# Interface mutations in a minibinder against Friend leukemia integration 1 transcription factor-like

The target was Friend leukemia integration 1 transcription factor-like, from Amniota.

Target sequence: MTYNSYMDEKNGPPPPNMTTNERRVIVPADPTLWTQEHVRQWLEWAIKEYGLMEIDTSFFQNMDGKELCKMNKDDFLRGTSLYNTEVLLSHLSYLRESK

Starting minibinder: EEEEEELEEELEEVVERARDREYMILFRDEDGDLLMITFEIDPSGNVRIFVTRRRRGRRRLRRIIRRILRIIRRILRRQ

Predicted complex (target, then binder):
Amino acid sequence: MTYNSYMDEKNGPPPPNMTTNERRVIVPADPTLWTQEHVRQWLEWAIKEYGLMEIDTSFFQNMDGKELCKMNKDDFLRGTSLYNTEVLLSHLSYLRESK
Amino acid sequence: EEEEEELEEELEEVVERARDREYMILFRDEDGDLLMITFEIDPSGNVRIFVTRRRRGRRRLRRIIRRILRIIRRILRRQ
Repeated sequence: MTYNSYMDEKNGPPPPNMTTNERRVIVPADPTLWTQEHVRQWLEWAIKEYGLMEIDTSFFQNMDGKELCKMNKDDFLRGTSLYNTEVLLSHLSYLRESK
Repeated sequence: EEEEEELEEELEEVVERARDREYMILFRDEDGDLLMITFEIDPSGNVRIFVTRRRRGRRRLRRIIRRILRIIRRILRRQ
């Protein structure tokens, strides 16, 4: 028998949690004022909203907003991919410029 | 409903801190657009709200803002 199926190999990360009702986060408007808990909440929210995969949130949980806002691209890349880093940095820049 | 009650509880924890600094509410609307609703409470208790948005939908935005404002004012009245 010849096959007609092509196996989808997929050991991808689990999909984002689409069933949560927590589609919002409430944090200080200035990201440099975020506590560690605010950073965690923002990151979890951003992961769901932008569909980011493969982020090690424990990498970020020991950071407050002051430390987060001092990170450059290379620092972010230690915790996640280039794509995710660009999304997160763009969002942080946007937050800091929004007023 | 349930959504409004949860939002009220979350805002209740934040309202006192919003007297000292601006806070923002980040969420995605039904169209998938990011909404950033910033608010602050001045020393007189006045609530100021402004929003950054990439898309139109002013009727829905106005309803959302009015709901948030109503909730914050309800919290402040209870204090």

All structures and binding effects described here were computed, and none was measured experimentally.

## Round 1: E22P/L26I

The binder's loop residue Glu22 made a backbone hydrogen bond to target Ala29, while Leu26, in its first strand, bonded to the backbone of target Val25 and packed against Val25, Trp45 and Leu95. The variant was predicted to bind more tightly and became the running best. Both new residues kept these contacts. Proline may have stiffened the loop, and β-branched isoleucine suits a strand, but their effects could not be separated.

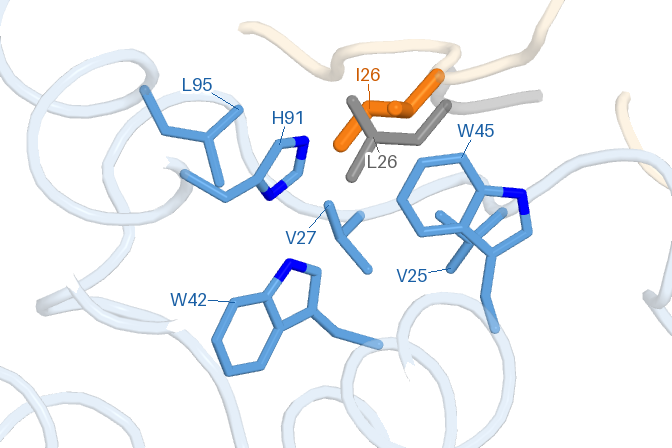
L26I near target Val25, Trp45 and Leu95, with the old side chain gray, the new one orange and target residues blue. Throughout, dashed lines are the polar contacts of just the one model drawn; some don't hold up in repeat predictions, and the text doesn't count them.

## Round 2: E6D/Y23V

Glu6, in the binder's first helix, grazed target Arg24, and first-strand Tyr23 lay against target Ile26, Val27 and Pro28. The mutations were expected to hurt badly. No reliable complex emerged, perhaps because valine could not cover the nonpolar surface beneath the ring.

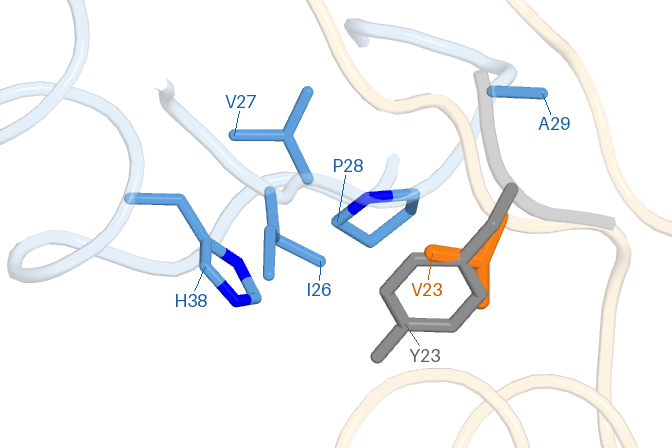
Y23V beside target Ile26, Val27 and Pro28.

## Round 3: E3D/Y23I/T38F/R53Y

Tyr23 was changed along with helical Glu3, which brushed target Arg23 and Arg24, second-strand Thr38, which brushed target Ala29, and loop Arg53, which rested on target Tyr94. Predicted binding was far weaker, again without a dependable pose. Removal of the ring at position 23 was common to this round and the last, making it a plausible but unproven cause.

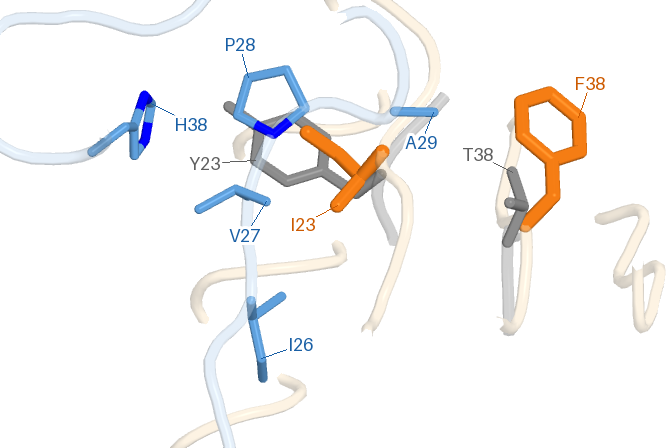
Y23I and T38F overlaid on the earlier pose, near target Val27, Pro28 and Ala29.

## Round 4: Y23F/R28Y

Tyr23 covered target Ile26 through Pro28, and Arg28, on the same binder strand, formed a salt bridge with target Glu49. The modelled interaction got weaker. Phe23 held target Val27 and Pro28 but lost Ile26, while Tyr28 met target Trp45, Glu49 and Tyr50, hydrogen-bonding to the last. These contacts may not have compensated for the lost charge pair.

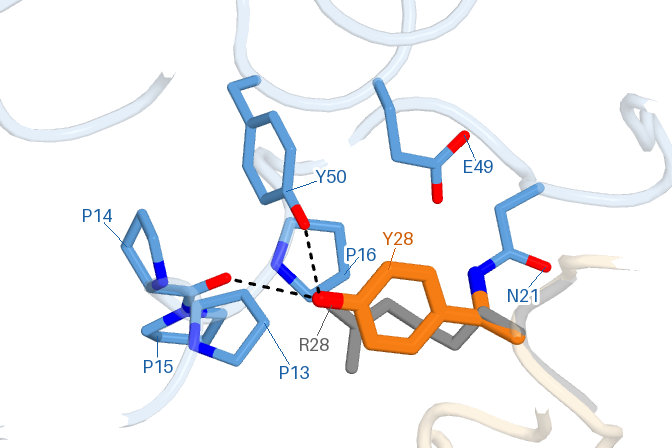
R28Y near target Glu49 and Tyr50, with the old binder overlaid on the new pose.

## Round 5: E6Q/F27E

The binder's Glu6 lightly touched target Arg24, against which first-strand Phe27 also packed. Predicted binding was essentially unchanged, and the running best stood. Glu27 formed a salt bridge with that arginine, possibly offsetting the loss of the ring, while Gln6 made no lasting contact.

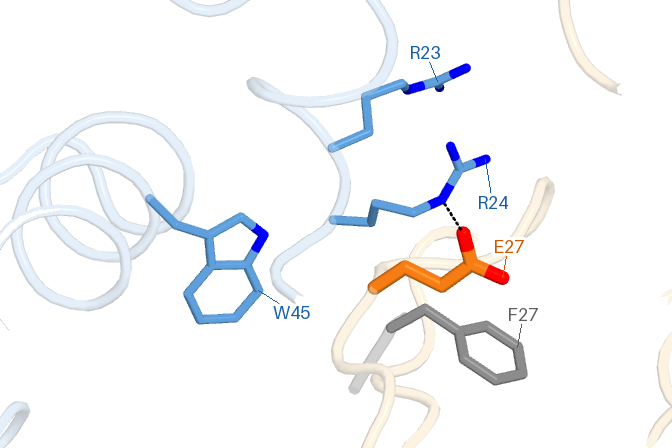
F27E beside target Arg23, Arg24 and Trp45.

## Round 6: R17L/R21Q/P22E/G57R

The binder's helical Arg17 and loop Gly57 had no stable target contacts. Loop residues Arg21 and Pro22 respectively skimmed target Pro28 and Leu33 and bonded to the backbone of Ala29. The modelled interaction stayed about level, so nothing was carried forward. Gln21 settled on target Pro28, and Glu22 kept the backbone bond, which evidently did not require proline.

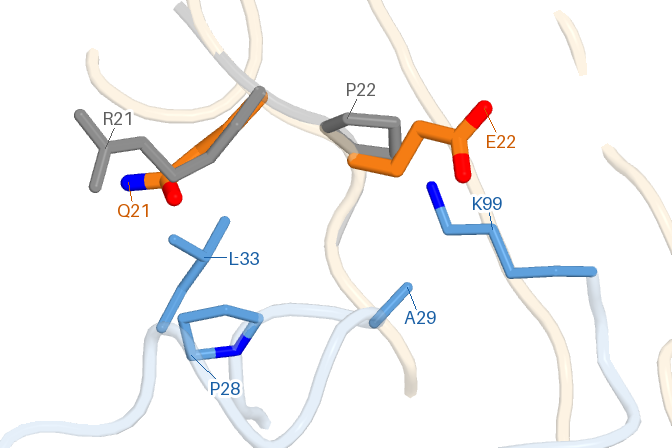
P22E and R21Q near target Pro28, Ala29 and Leu33.

## Round 7: E10S/L11M/I26L/R28Q

In the binder's first helix, Glu10 paired with target Arg24 and Leu11 packed against target Ile26. In the strand, Ile26 contacted target Val25, Trp45 and Leu95, and Arg28 paired with Glu49. The variant was predicted to bind far more weakly. Its pose moved, both salt bridges gave way to hydrogen bonds with target Arg24 and Arg23, Met11 only grazed target Ile26, and Leu26 lost Leu95. Since the starting design accommodated Leu26, the missing charges seemed likelier culprits.

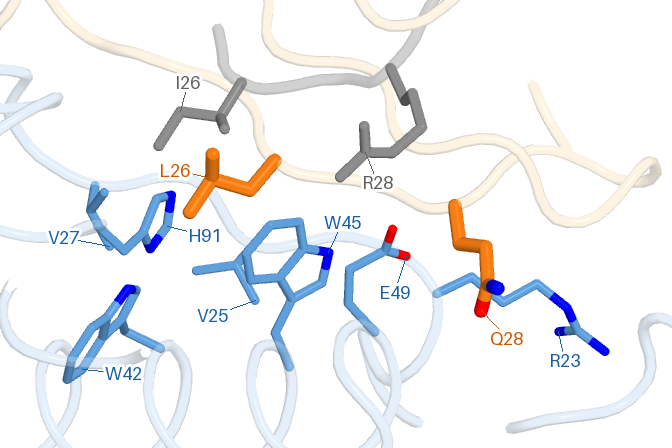
I26L and R28Q near target Arg23, Val25, Trp45 and Glu49.

## Round 8: L7Q/I26W/R28K/R53M

The binder's helical Leu7 lay against target Arg24, Ile26 against Val25, Trp45 and Leu95, Arg28 against Glu49, and Arg53 against Tyr94. The set was expected to hurt considerably. Gln7 still met Arg24, Lys28 kept the salt bridge, and Trp26 additionally reached target Trp42 and His91. However, Met53 scarcely met Tyr94 and binder Leu11 left target Ile26. The bulky indole may have pushed the partners out of their close fit.

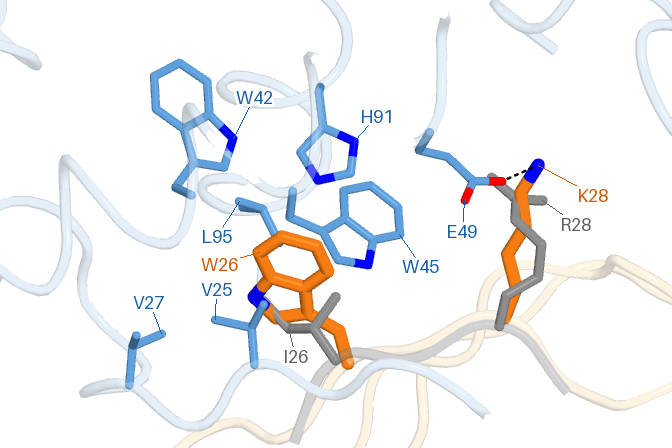
I26W and R28K near target Trp42, Trp45, Glu49 and His91, with the old binder overlaid on the new pose.

## Round 9: L34P

Leu34, in the binder's second strand, contacted target Trp45 and Tyr94. This mutation was expected to help and joined the running best. Pro34 sat against target His91 and Tyr94, while binder Met24 gained packing with target Val27 and Leu95, and binder Ile25 with Arg24. Proline usually disfavors strands, but here its compact ring may have let the neighboring strand seat more closely.

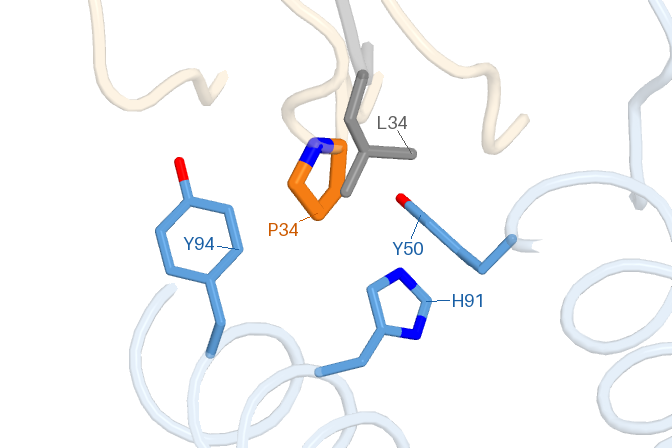
L34P near target His91 and Tyr94, with the old binder overlaid on the new pose.

## Round 10: L7Y/E10I/P34Y/R58W

The binder's Leu7 and Glu10 engaged target Arg24, Pro34 touched His91 and Tyr94, and loop Arg58 made no steady contact. The modelled interaction got much weaker. Tyr7 left Arg24, Ile10 could only pack against it, Trp58 stayed unengaged, and Tyr34 extended to target Tyr50. The binder shifted and lost the Arg28 salt bridge to target Glu49, so both crowding and lost charge pairs may have contributed.

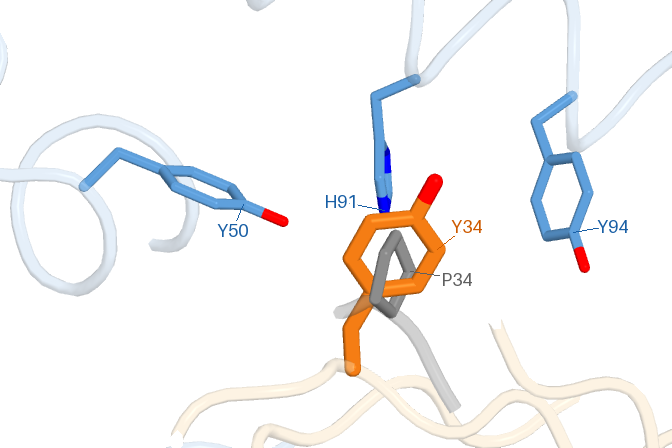
P34Y beside target Tyr50, His91 and Tyr94.

## Round 11: R28H

The binder's Arg28 packed against target Glu49 and Tyr50 and formed a salt bridge with the former. Its replacement alone was predicted to weaken binding sharply. His28 hydrogen-bonded to Glu49, but the pose changed and binder residues 24 to 26 each lost some packing. Shorter and mostly neutral, histidine probably could not anchor this end of the strand.

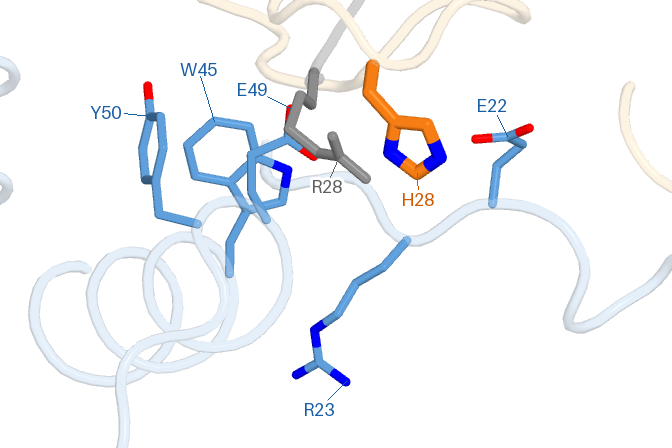
R28H near target Trp45, Glu49 and Tyr50.

## Round 12: T52Y

Thr52, in a binder loop, rested on target Tyr94 and Ser98. With tyrosine there, predicted binding fell steeply. Tyr52 kept both contacts and hydrogen-bonded to Tyr94 through a backbone group, yet the binder was displaced, loosening its packing on target Val25, Val27 and His91. The ring was probably too large for this site.

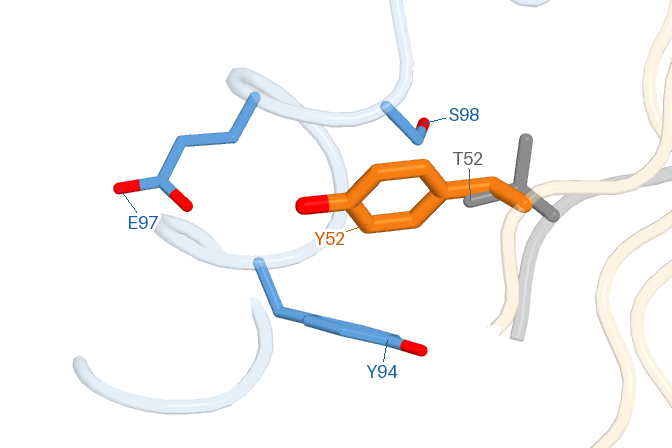
T52Y beside target Tyr94, Glu97 and Ser98.

## Round 13: E1P/E3K/I26P/R60Y

The binder's terminal Glu1 and second-helix Arg60 lacked stable contacts, Glu3 touched target Thr20 and Asn21, and Ile26 paired with the backbone of target Val25 while packing against Trp45 and Leu95. The mutations were expected to hurt severely. No trustworthy pose was obtained. Proline has no amide hydrogen and may have broken the strand pairing at position 26, although the other changes could have contributed.

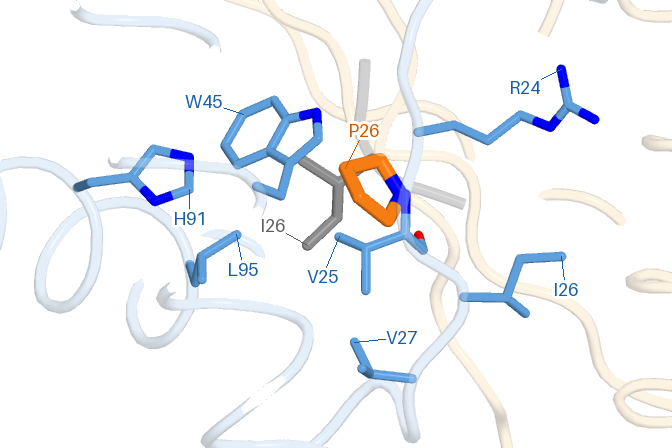
I26P overlaid on the earlier pose, near target Val25, Trp45 and Leu95.

## Round 14: F50R/T52G

Phe50, in the binder's third strand, had no lasting target contact, whereas Thr52 lay against target Tyr94 and Ser98. The modelled interaction got stronger, and both mutations were kept. Arg50 remained unengaged and Gly52 only brushed Tyr94, but binder Met24, Arg28 and Met36 reached target Trp34, Trp45 and Ser98, respectively. Glycine may have made room for a closer approach, consistent with round 12, though it was not tested alone.

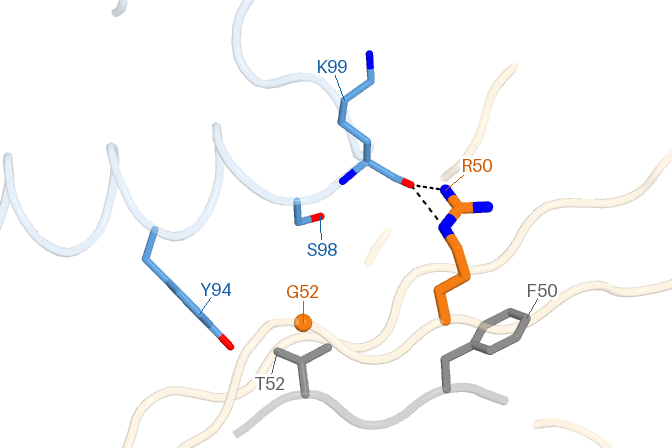
T52G and F50R near target Tyr94, Ser98 and Lys99.

## Round 15: E2D/P22A/I25V/P34Y

The binder's helical Glu2 skimmed target Met1 and Tyr3, Pro22 bonded to Ala29, first-strand Ile25 packed against Arg24 and Ile26, and Pro34 met His91 and Tyr94. The variant was predicted to bind much more weakly. Ala22 kept its bond, but Asp2 disengaged, Val25 lost target Arg24, and Tyr34 turned toward target Trp45, Glu49 and Tyr50. Binder Arg28 lost its hold on Trp45, suggesting that the tyrosine intruded on its space.

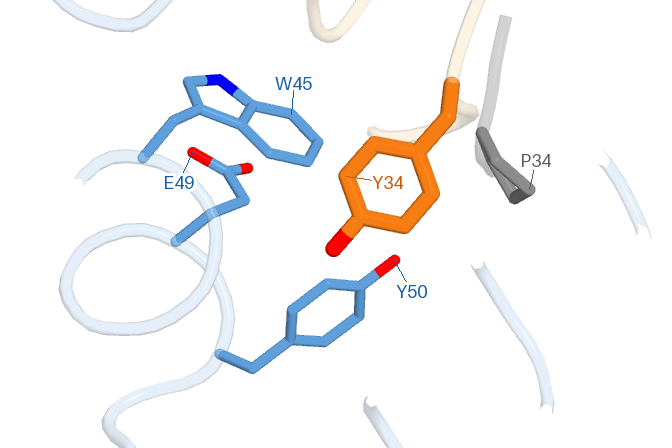
P34Y near target Trp45, Glu49 and Tyr50, with the old binder overlaid on the new pose.

## Round 16: E3L/E6A

Early in the binder's first helix, Glu3 touched target Met18 and Glu6 grazed Arg24. The pair was expected to hurt greatly. Leu3 made no stable contact, Ala6 still grazed Arg24, and binder Met24 lost target Trp34. These small changes did not explain so large an effect.

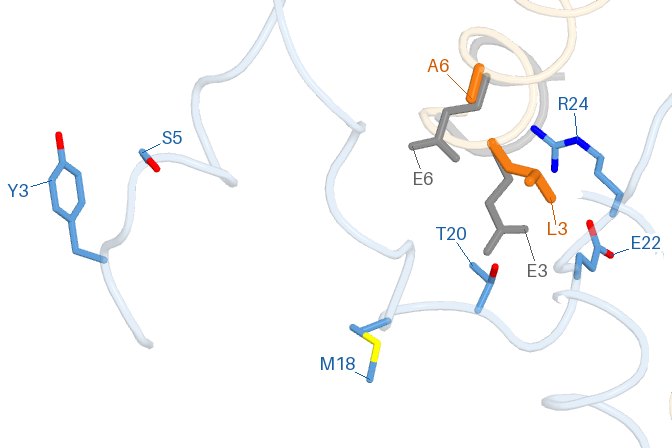
E3L and E6A near target Met18, Glu22 and Arg24.

## Round 17: E3D/E6R/L7F/M36V

The binder's Glu3 contacted target Met18, and Glu6 and Leu7 met Arg24. Second-strand Met36 packed against target Tyr94, Leu95 and Ser98, with a backbone hydrogen bond to Tyr94. Predicted binding became tighter, and this variant became the running best. Asp3 formed a salt bridge with Arg24, Phe7 packed against that arginine, and Val36 kept Tyr94 and Leu95. The new bridge and a strand-favoring valine may have outweighed the like charges that Asp3 and Arg6 placed near target Glu22 and Arg24, respectively.

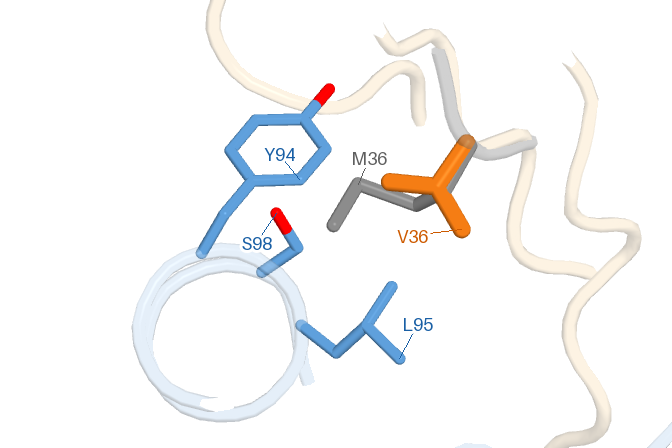
M36V beside target Tyr94, Leu95 and Ser98, with the old binder overlaid on the new pose.

## Round 18: F27M

The binder's Phe27 lay against target Asn21 and Arg24. Methionine made little predicted difference and was not adopted. It touched target Arg23, Arg24 and Trp45 only lightly, suggesting, as in round 5, that the ring was dispensable.

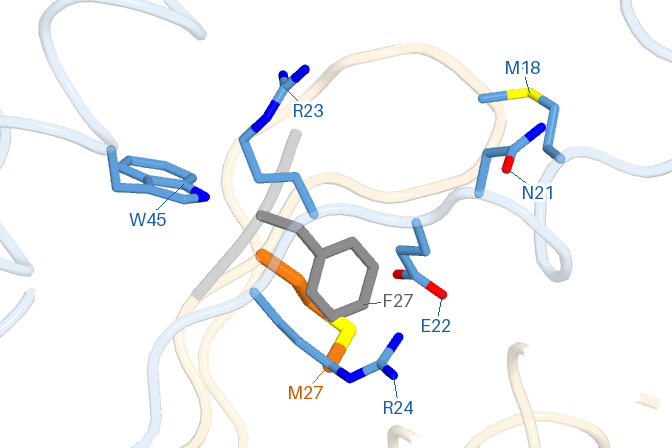
F27M near target Asn21, Arg23, Arg24 and Trp45.

## What the predictions favor

The best design overall came from round 17 and carried E3D/E6R/L7F/E22P/L26I/L34P/M36V/F50R/T52G. It had a confidently modelled interface and was predicted to bind far more tightly than the starting design.

Final minibinder: EEDEERFEEELEEVVERARDRPYMIIFRDEDGDPLVITFEIDPSGNVRIRVGRRRRGRRRLRRIIRRILRIIRRILRRQ

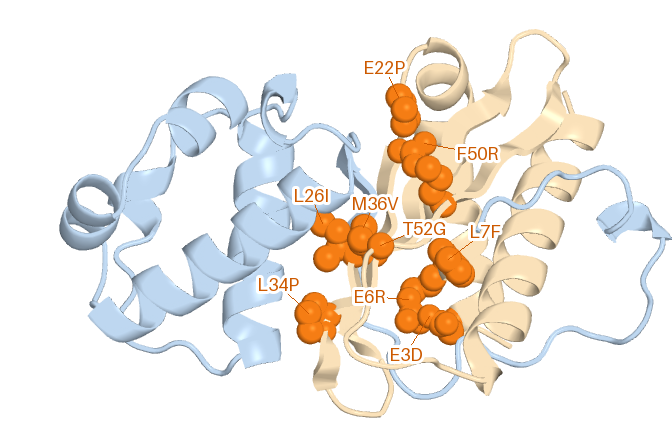
The final complex, with the target pale blue, the binder pale orange and side chains differing from the start as orange spheres.

The predictions favored a binder strand paired with the target's own, with binder residues 22, 24 and 26 hydrogen-bonded to the backbone of target Ala29, Val27 and Val25. Medium-sized nonpolar side chains at binder positions 24, 26 and 36 suited the patch formed by target Trp45, Tyr94 and Leu95. An aromatic residue at 23 covered target Val27 and Pro28, while binder Leu11, Val14, Ile25 and Phe39 surrounded target Ile26.

Flanking this core, the models favored arginine at binder position 28 for target Glu49, and acids at 3 and 10 for target Arg24. Binder Arg53 also paired with target Glu97. Compact residues suited binder positions 34 and 52, whereas 27 was permissive.

The clearest changes to avoid were histidine at 28 and tyrosine at 52, each tested alone. Evidence from combined mutations also argued against valine or isoleucine at 23, proline or tryptophan at 26, tyrosine at 34, and removing the acids at 3 and 10.